Nanobody substitutions against a gammaproteobacterial thioesterase

The target was a thioesterase superfamily protein from Gammaproteobacteria.

Target sequence: MTSDDKIPAGFHLVEAAPGFDVHMGNIYIKEAGEKKVLGFRVQDYHLNKAGTCHGGVLTYLADMQLVAVQDQISSNNFHFPTKNLDIDFIAPVPRGAWLEIEADLVRETKGTLYSHAVMKVDDRIVVRTTACYHIAQ

Starting nanobody, numbered sequentially along the chain: QVQLVESGGGLVQAGGSLRLSCTASGRNSRAYLMAWFRQAPGKEREFLATVTGINGITYYMDSVKGRFTISRDKGKNTVYLQMDSLKPEDTAVYYCTAAKNQHGLLAYWGQGTQVTVSS

Modelled complex:
Amino acid sequence: MTSDDKIPAGFHLVEAAPGFDVHMGNIYIKEAGEKKVLGFRVQDYHLNKAGTCHGGVLTYLADMQLVAVQDQISSNNFHFPTKNLDIDFIAPVPRGAWLEIEADLVRETKGTLYSHAVMKVDDRIVVRTTACYHIAQ
Amino acid sequence: QVQLVESGGGLVQAGGSLRLSCTASGRNSRAYLMAWFRQAPGKEREFLATVTGINGITYYMDSVKGRFTISRDKGKNTVYLQMDSLKPEDTAVYYCTAAKNQHGLLAYWGQGTQVTVSS
Repeated sequence: MTSDDKIPAGFHLVEAAPGFDVHMGNIYIKEAGEKKVLGFRVQDYHLNKAGTCHGGVLTYLADMQLVAVQDQISSNNFHFPTKNLDIDFIAPVPRGAWLEIEADLVRETKGTLYSHAVMKVDDRIVVRTTACYHIAQ
Repeated sequence: QVQLVESGGGLVQAGGSLRLSCTASGRNSRAYLMAWFRQAPGKEREFLATVTGINGITYYMDSVKGRFTISRDKGKNTVYLQMDSLKPEDTAVYYCTAAKNQHGLLAYWGQGTQVTVSS
């Protein structure tokens, strides 16, 4: 049995359209007002050679902060290409860890979204990240 | 937030056609990608087809390719599923779903519309 068999209360699996995201593993969402908290279980195929979650997987999840804030966006556009993504890898993320991504929309201008997020394992921050997304017309 | 409403379901004879519609409404109703799923009684929900809002790229599951066509209107608020050469095994509740951004996570779902194909 993998640790993926135990999903914390309030989280539900979200279907992904066919494509890149299907290969990265299951994304879970917990609704919290206008926020979405994202959940992700680290599987064996996510590990680097040191046996902890690969930085590339954490980078993918950092870009997912856009999903976490999507209900806070007032623009009626739908295409938000990533312009900048800053990531601090604060602590190793072990095999089987349950990651929770908590994000906020910091500012929306006419052409840009600014957000930041943290990733937590057992309420400890393991990643700190900021992002800038373009509002494509 | 985004509300999706399906329509166009009903009873049809095998070999016939139906056109399903899904209209997105509410604050921030535009979607990067819209898709159709179906669920037959006692079966898992099945992905059918998707279309992107930005460039109209479509993708179909092999089981419906050539029989079903997904399309969208000019305003991109309505997506359609044209279903031709219908078979009894196409009987299911059909769901419209949407992803708000390029990550393709289908967080918004309609209530579904029943399609019944009689022999």

All structures were computed, so every effect on binding is a prediction rather than a measurement.

In round 1, Y59I in CDR2 and L106H in CDR3 scored below the starting design, which remained the reference. H106 kept the backbone hydrogen bond to target E15 and reached target A16, but I59 lost the tyrosine's contact with target P18. Aromatic rings sit well against proline, so that loss may have contributed.

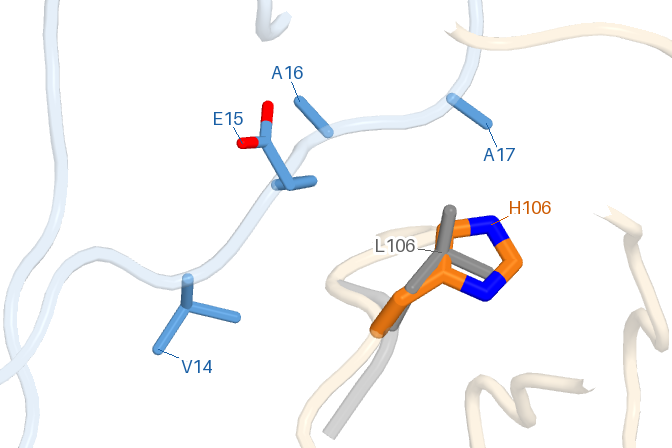
L106H beside target V14, E15, A16 and A17, with the old side chain gray, the new one orange and target residues blue. The close-ups each come from a single predicted structure, whose polar contacts are dashed; some don't hold up in repeat predictions, and the text doesn't count them.

Round 2 tried R27H in CDR1 and G53L in CDR2, and predicted binding was about the same. R27 had only grazed the target and H27 made no steady contact, while position 53 stayed at the fringe of target F78. Neither substitution was kept.

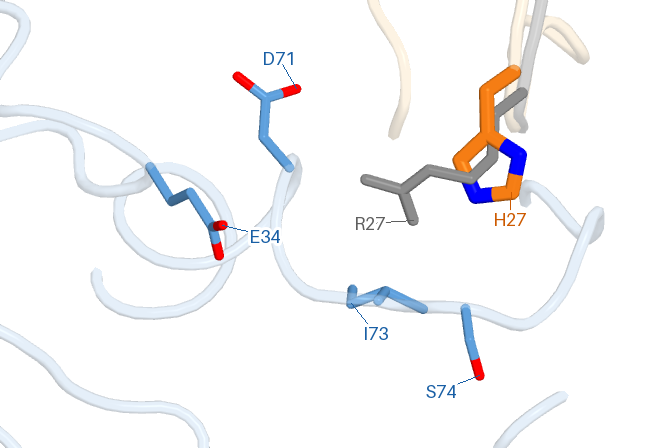
R27H near target E34, D71, I73 and S74.

Round 3 combined Y32F in CDR1 with N101T in CDR3 and was expected to enhance affinity. F32 lay against target F78 and H79 as the tyrosine had, suggesting that the hydroxyl was dispensable. T101 gave up a hydrogen bond to target Q70 but stayed against the hydrophobic target residues L66 and F80, which may suit its methyl group. Binder H103 also gained a hydrogen bond to target D63. Both substitutions entered the reference.

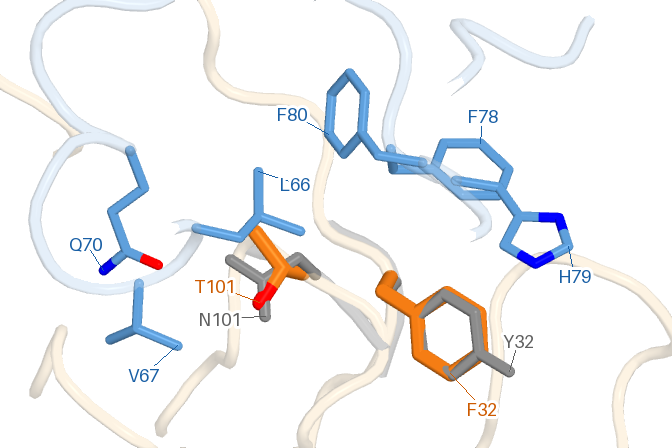
N101T and Y32F with target L66, Q70, F78, H79 and F80.

With L106F and A107L in CDR3, the round 4 design was expected to be a stronger binder. F106 kept the backbone bond to target E15 and extended across target A16 and A17. A107 had scarcely reached the surface, whereas L107 settled against target V14, I29 and K36. Burying more nonpolar surface probably helped, although neither change was tested alone. Both were carried forward.

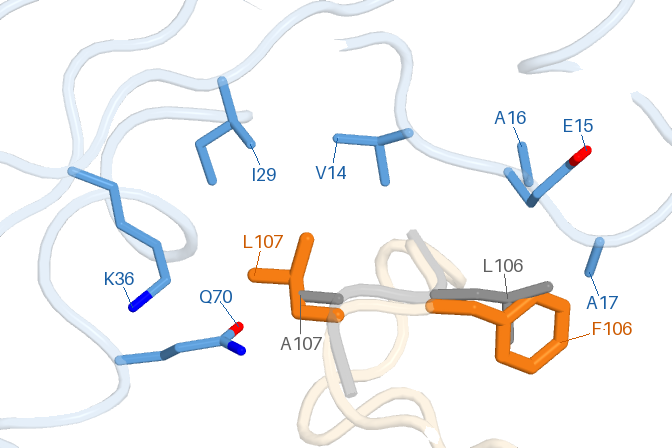
L106F and A107L with target V14, E15, A16, A17, I29 and K36.

Round 5 introduced H103K and L105N in CDR3 and scored about level with the reference. K103 exchanged the histidine's hydrogen bonds to target D63 for a salt bridge. The polar N105 stayed against target V14 and V67 but lost target A16, I27 and M64. A favorable charge pair may have offset poorer hydrophobic packing. The reference was unchanged.

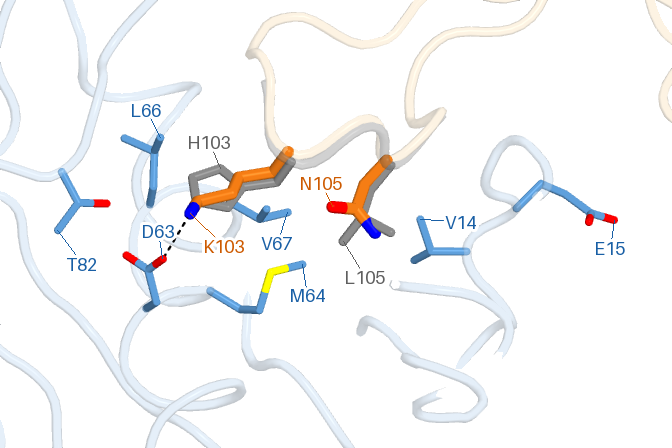
H103K and L105N with target V14, D63, M64, L66 and V67.

Round 6 placed K100W and L105F in CDR3, and predicted binding was weaker. W100 reached target I73 and F80 but gave up the lysine's hydrogen bond to the backbone of target N77. F105 gained target D21 and lost target V67, and binder H103 lost both hydrogen bonds to target D63. The bulkier rings may have shifted the loop, and neither was kept.

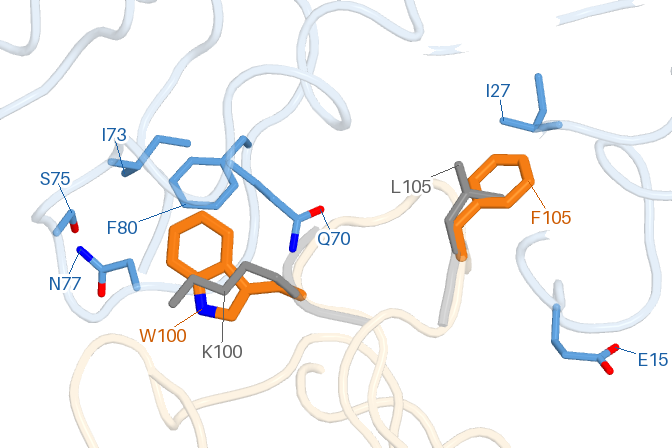
L105F and K100W with target I27, Q70, I73, N77 and F80.

After A31S in CDR1 and G53M and I57R in CDR2, the round 7 design was more likely to bind, by the model. M53 rested against target F78, which the glycine had hardly reached, while S31 stayed peripheral and R57 made no lasting contact. Nearby, binder F32 traded its packing against target F78 for a backbone hydrogen bond, binder K74 met the same residue, and binder I54 lost its contacts. A flexible methionine may fit well around that aromatic ring, but its share of the gain was not isolated. All three substitutions joined the reference.

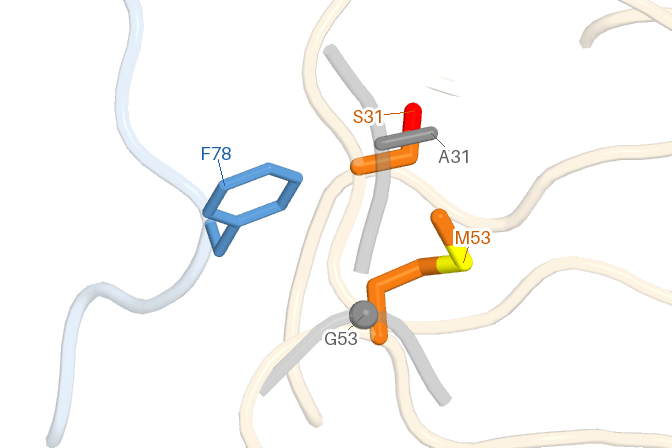
G53M and A31S near target F78.

Round 8 made Q102H, G104F and L105M in CDR3 and scored far below the reference. Locally, contacts increased: H102 added target F78, F104 lay against target A17, and M105 kept the leucine's partners while adding target D21. In CDR1, however, S29 and R30 lost all their hydrogen bonds to target N76. Extra bulk in CDR3 may have tilted the nanobody and loosened that anchor. The set was dropped.

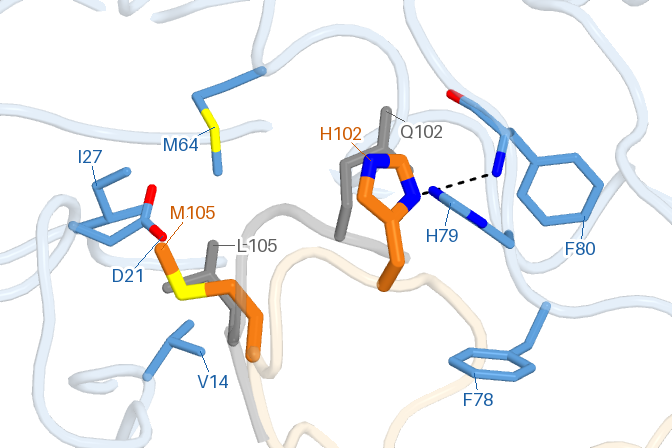
L105M and Q102H with target V14, D21, I27, M64, F78, H79 and F80.

In round 9, S31V in CDR1, M53W in CDR2 and F106L in CDR3 were together expected to reduce affinity. Despite its size, W53 did not keep the methionine's contact with target F78, and L106 no longer reached target A17. V31 remained marginal, while binder F32 lost its backbone bond to target F78. Any of these losses could have mattered, and the reference stood.

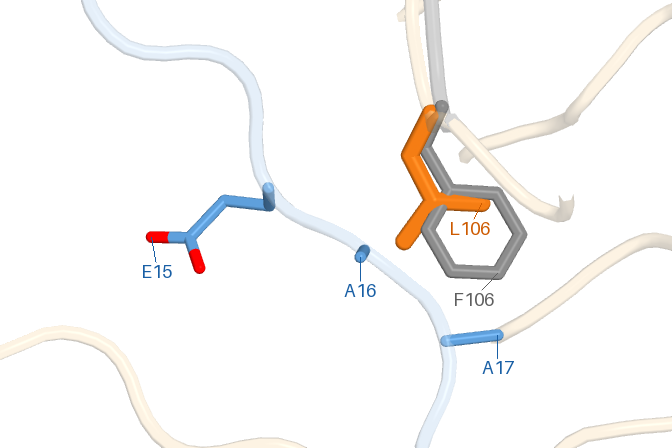
F106L beside target E15, A16 and A17.

Round 10 changed CDR1 with R30T and F32V, giving a design expected to be a weaker binder. T30 bonded to the backbone of target N77 but lost both hydrogen bonds to target N76. V32 only brushed the target, without the backbone bond to target F78 or the ring's contact with target H79. Short, branched side chains seemed to hold the two loops together less well, and both were discarded.

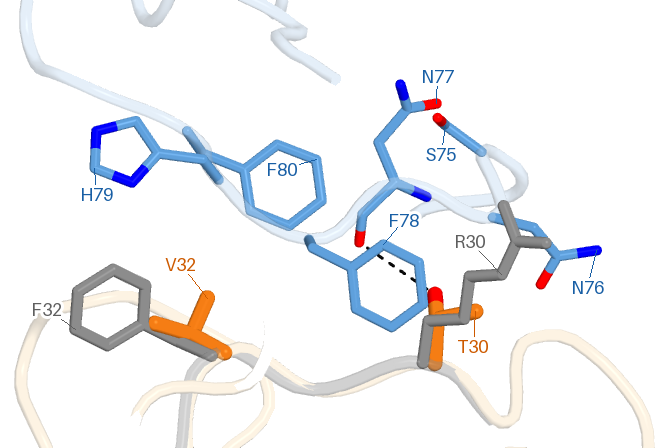
R30T and F32V with target N76, N77, F78, H79 and F80.

Round 11 repeated S31V and F106L with M53 left in place, and it scored below the reference. L106 again fell short of target A17, and binder F32 again lost its backbone bond to target F78. The pair therefore lowered predicted binding even without the tryptophan of round 9, though the two effects could not be separated. Neither was retained.

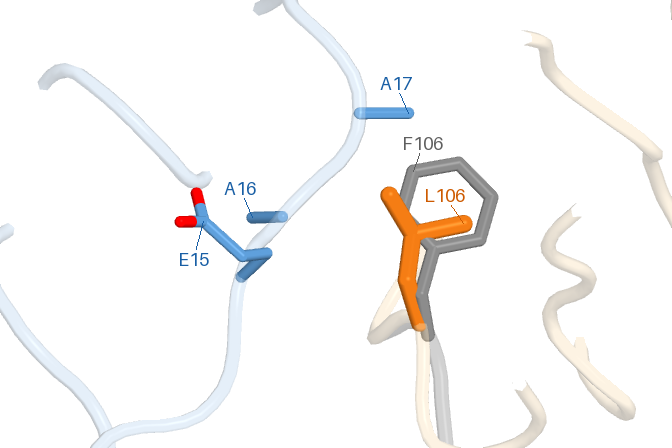
F106L with target E15, A16 and A17.

With R30Y in CDR1 and L107Y in CDR3, round 12 left predicted binding essentially unchanged. Y30 still covered target N76, N77 and F78 and kept one of the two hydrogen bonds to target N76. Y107 lost target V14 but stayed against target I29 and K36 and formed a hydrogen bond to target E31. Gains and losses may have balanced, and the reference stayed as it was.

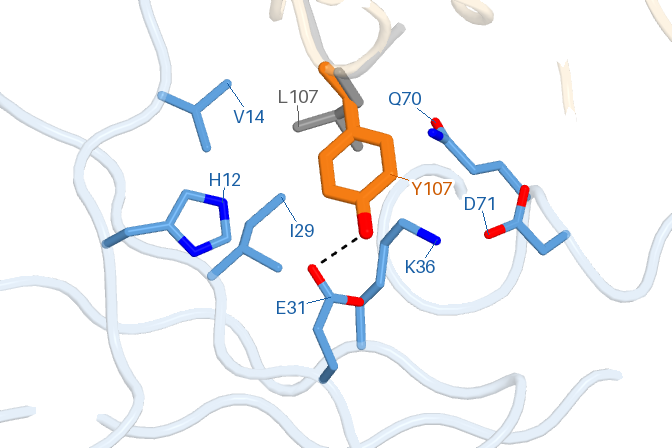
L107Y with target V14, I29, E31 and K36.

Round 13 put S29D and S31D into CDR1, and the result was less likely to bind, by the model. D29 lost the backbone hydrogen bond to target N76, while D31 remained at the edge of target F78. Binder R30 also lost a bond to target N76, and binder F32 its bond to target F78. Two nearby negative charges with no evident partner may have disturbed the loop. They were not carried forward.

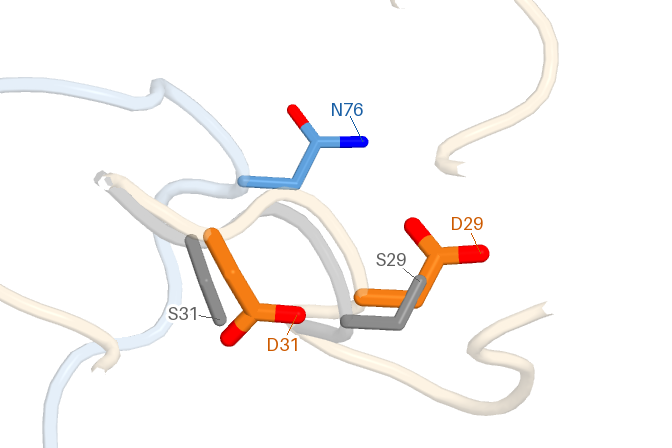
S29D and S31D near target N76.

For Y59F in CDR2 and G104K in CDR3, tried in round 14, predicted binding was weaker. F59 still lay against target P18, and K104 kept the backbone bond to target A17 while adding some packing there. The contacts did not explain the decline, and the pair was set aside.

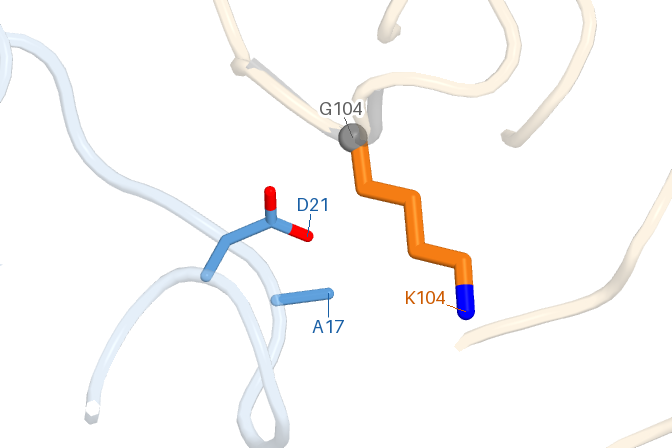
G104K near target A17 and D21.

Round 15 paired R30H in CDR1 with K100V in CDR3 and was expected to reduce affinity. V100 touched target Q70 as the lysine had, but H30 lost target N77 and one hydrogen bond to target N76. Binder S29 and F32 also lost their backbone bonds to the target. A loosened CDR1 was a plausible cause, although the valine could have contributed. Neither substitution was adopted.

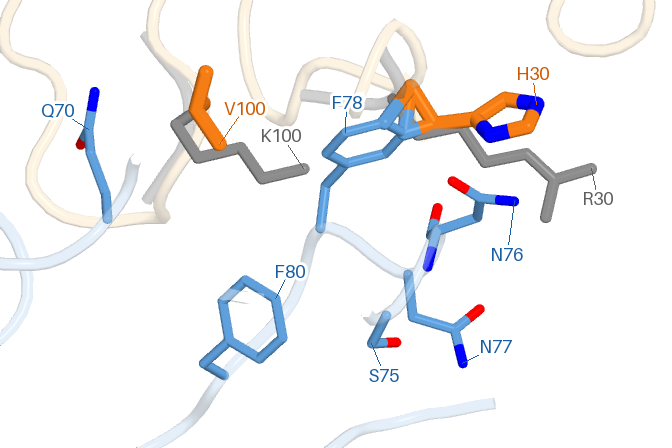
R30H and K100V with target Q70, N76, N77 and F78.

The best design was the reference set in round 7, carrying A31S, Y32F, G53M, I57R, N101T, L106F and A107L. It scored far above the starting nanobody, and its interface was predicted with confidence.

Final sequence: QVQLVESGGGLVQAGGSLRLSCTASGRNSRSFLMAWFRQAPGKEREFLATVTMINGRTYYMDSVKGRFTISRDKGKNTVYLQMDSLKPEDTAVYYCTAAKTQHGLFLYWGQGTQVTVSS

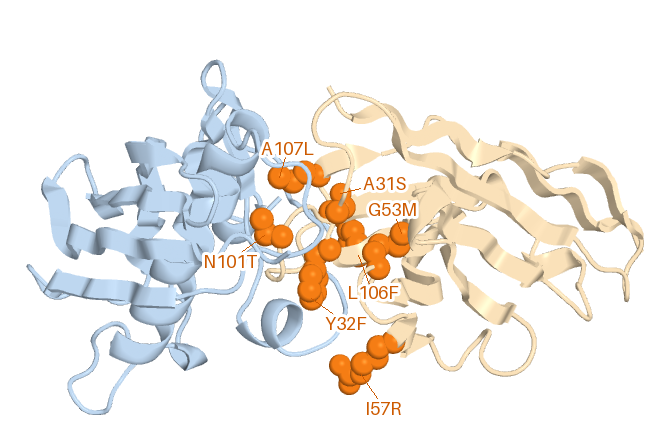
The final complex, with the target pale blue, the binder pale orange and the side chains that differ from the start as orange spheres.

The predictions favored a binder that held this target in two places. In CDR3, G104 and F106 made backbone bonds to target A17 and E15, while the hydrophobic side chains of L105, F106 and L107 covered the surface around target V14, A16, I27 and I29. Position 103 suited a hydrogen bond donor, or possibly a positive charge, facing target D63, and a small threonine at 101 fitted beside target L66. In CDR1, S29, R30 and F32 bonded to target N76 and F78, with M53 of CDR2 alongside. The preferred designs had a large side chain at 30, an aromatic ring at 32 and a flexible nonpolar residue at 53.

The predictions disfavored paired aspartates in CDR1, smaller side chains at 30 and 32, and sets that added bulk to CDR3 at 100 or 104. Since substitutions always came in groups, these preferences remained inferences. Most designs that scored lower had lost hydrogen bonds to target N76, F78 or D63, so preserving those bonds appeared to matter more than adding contacts.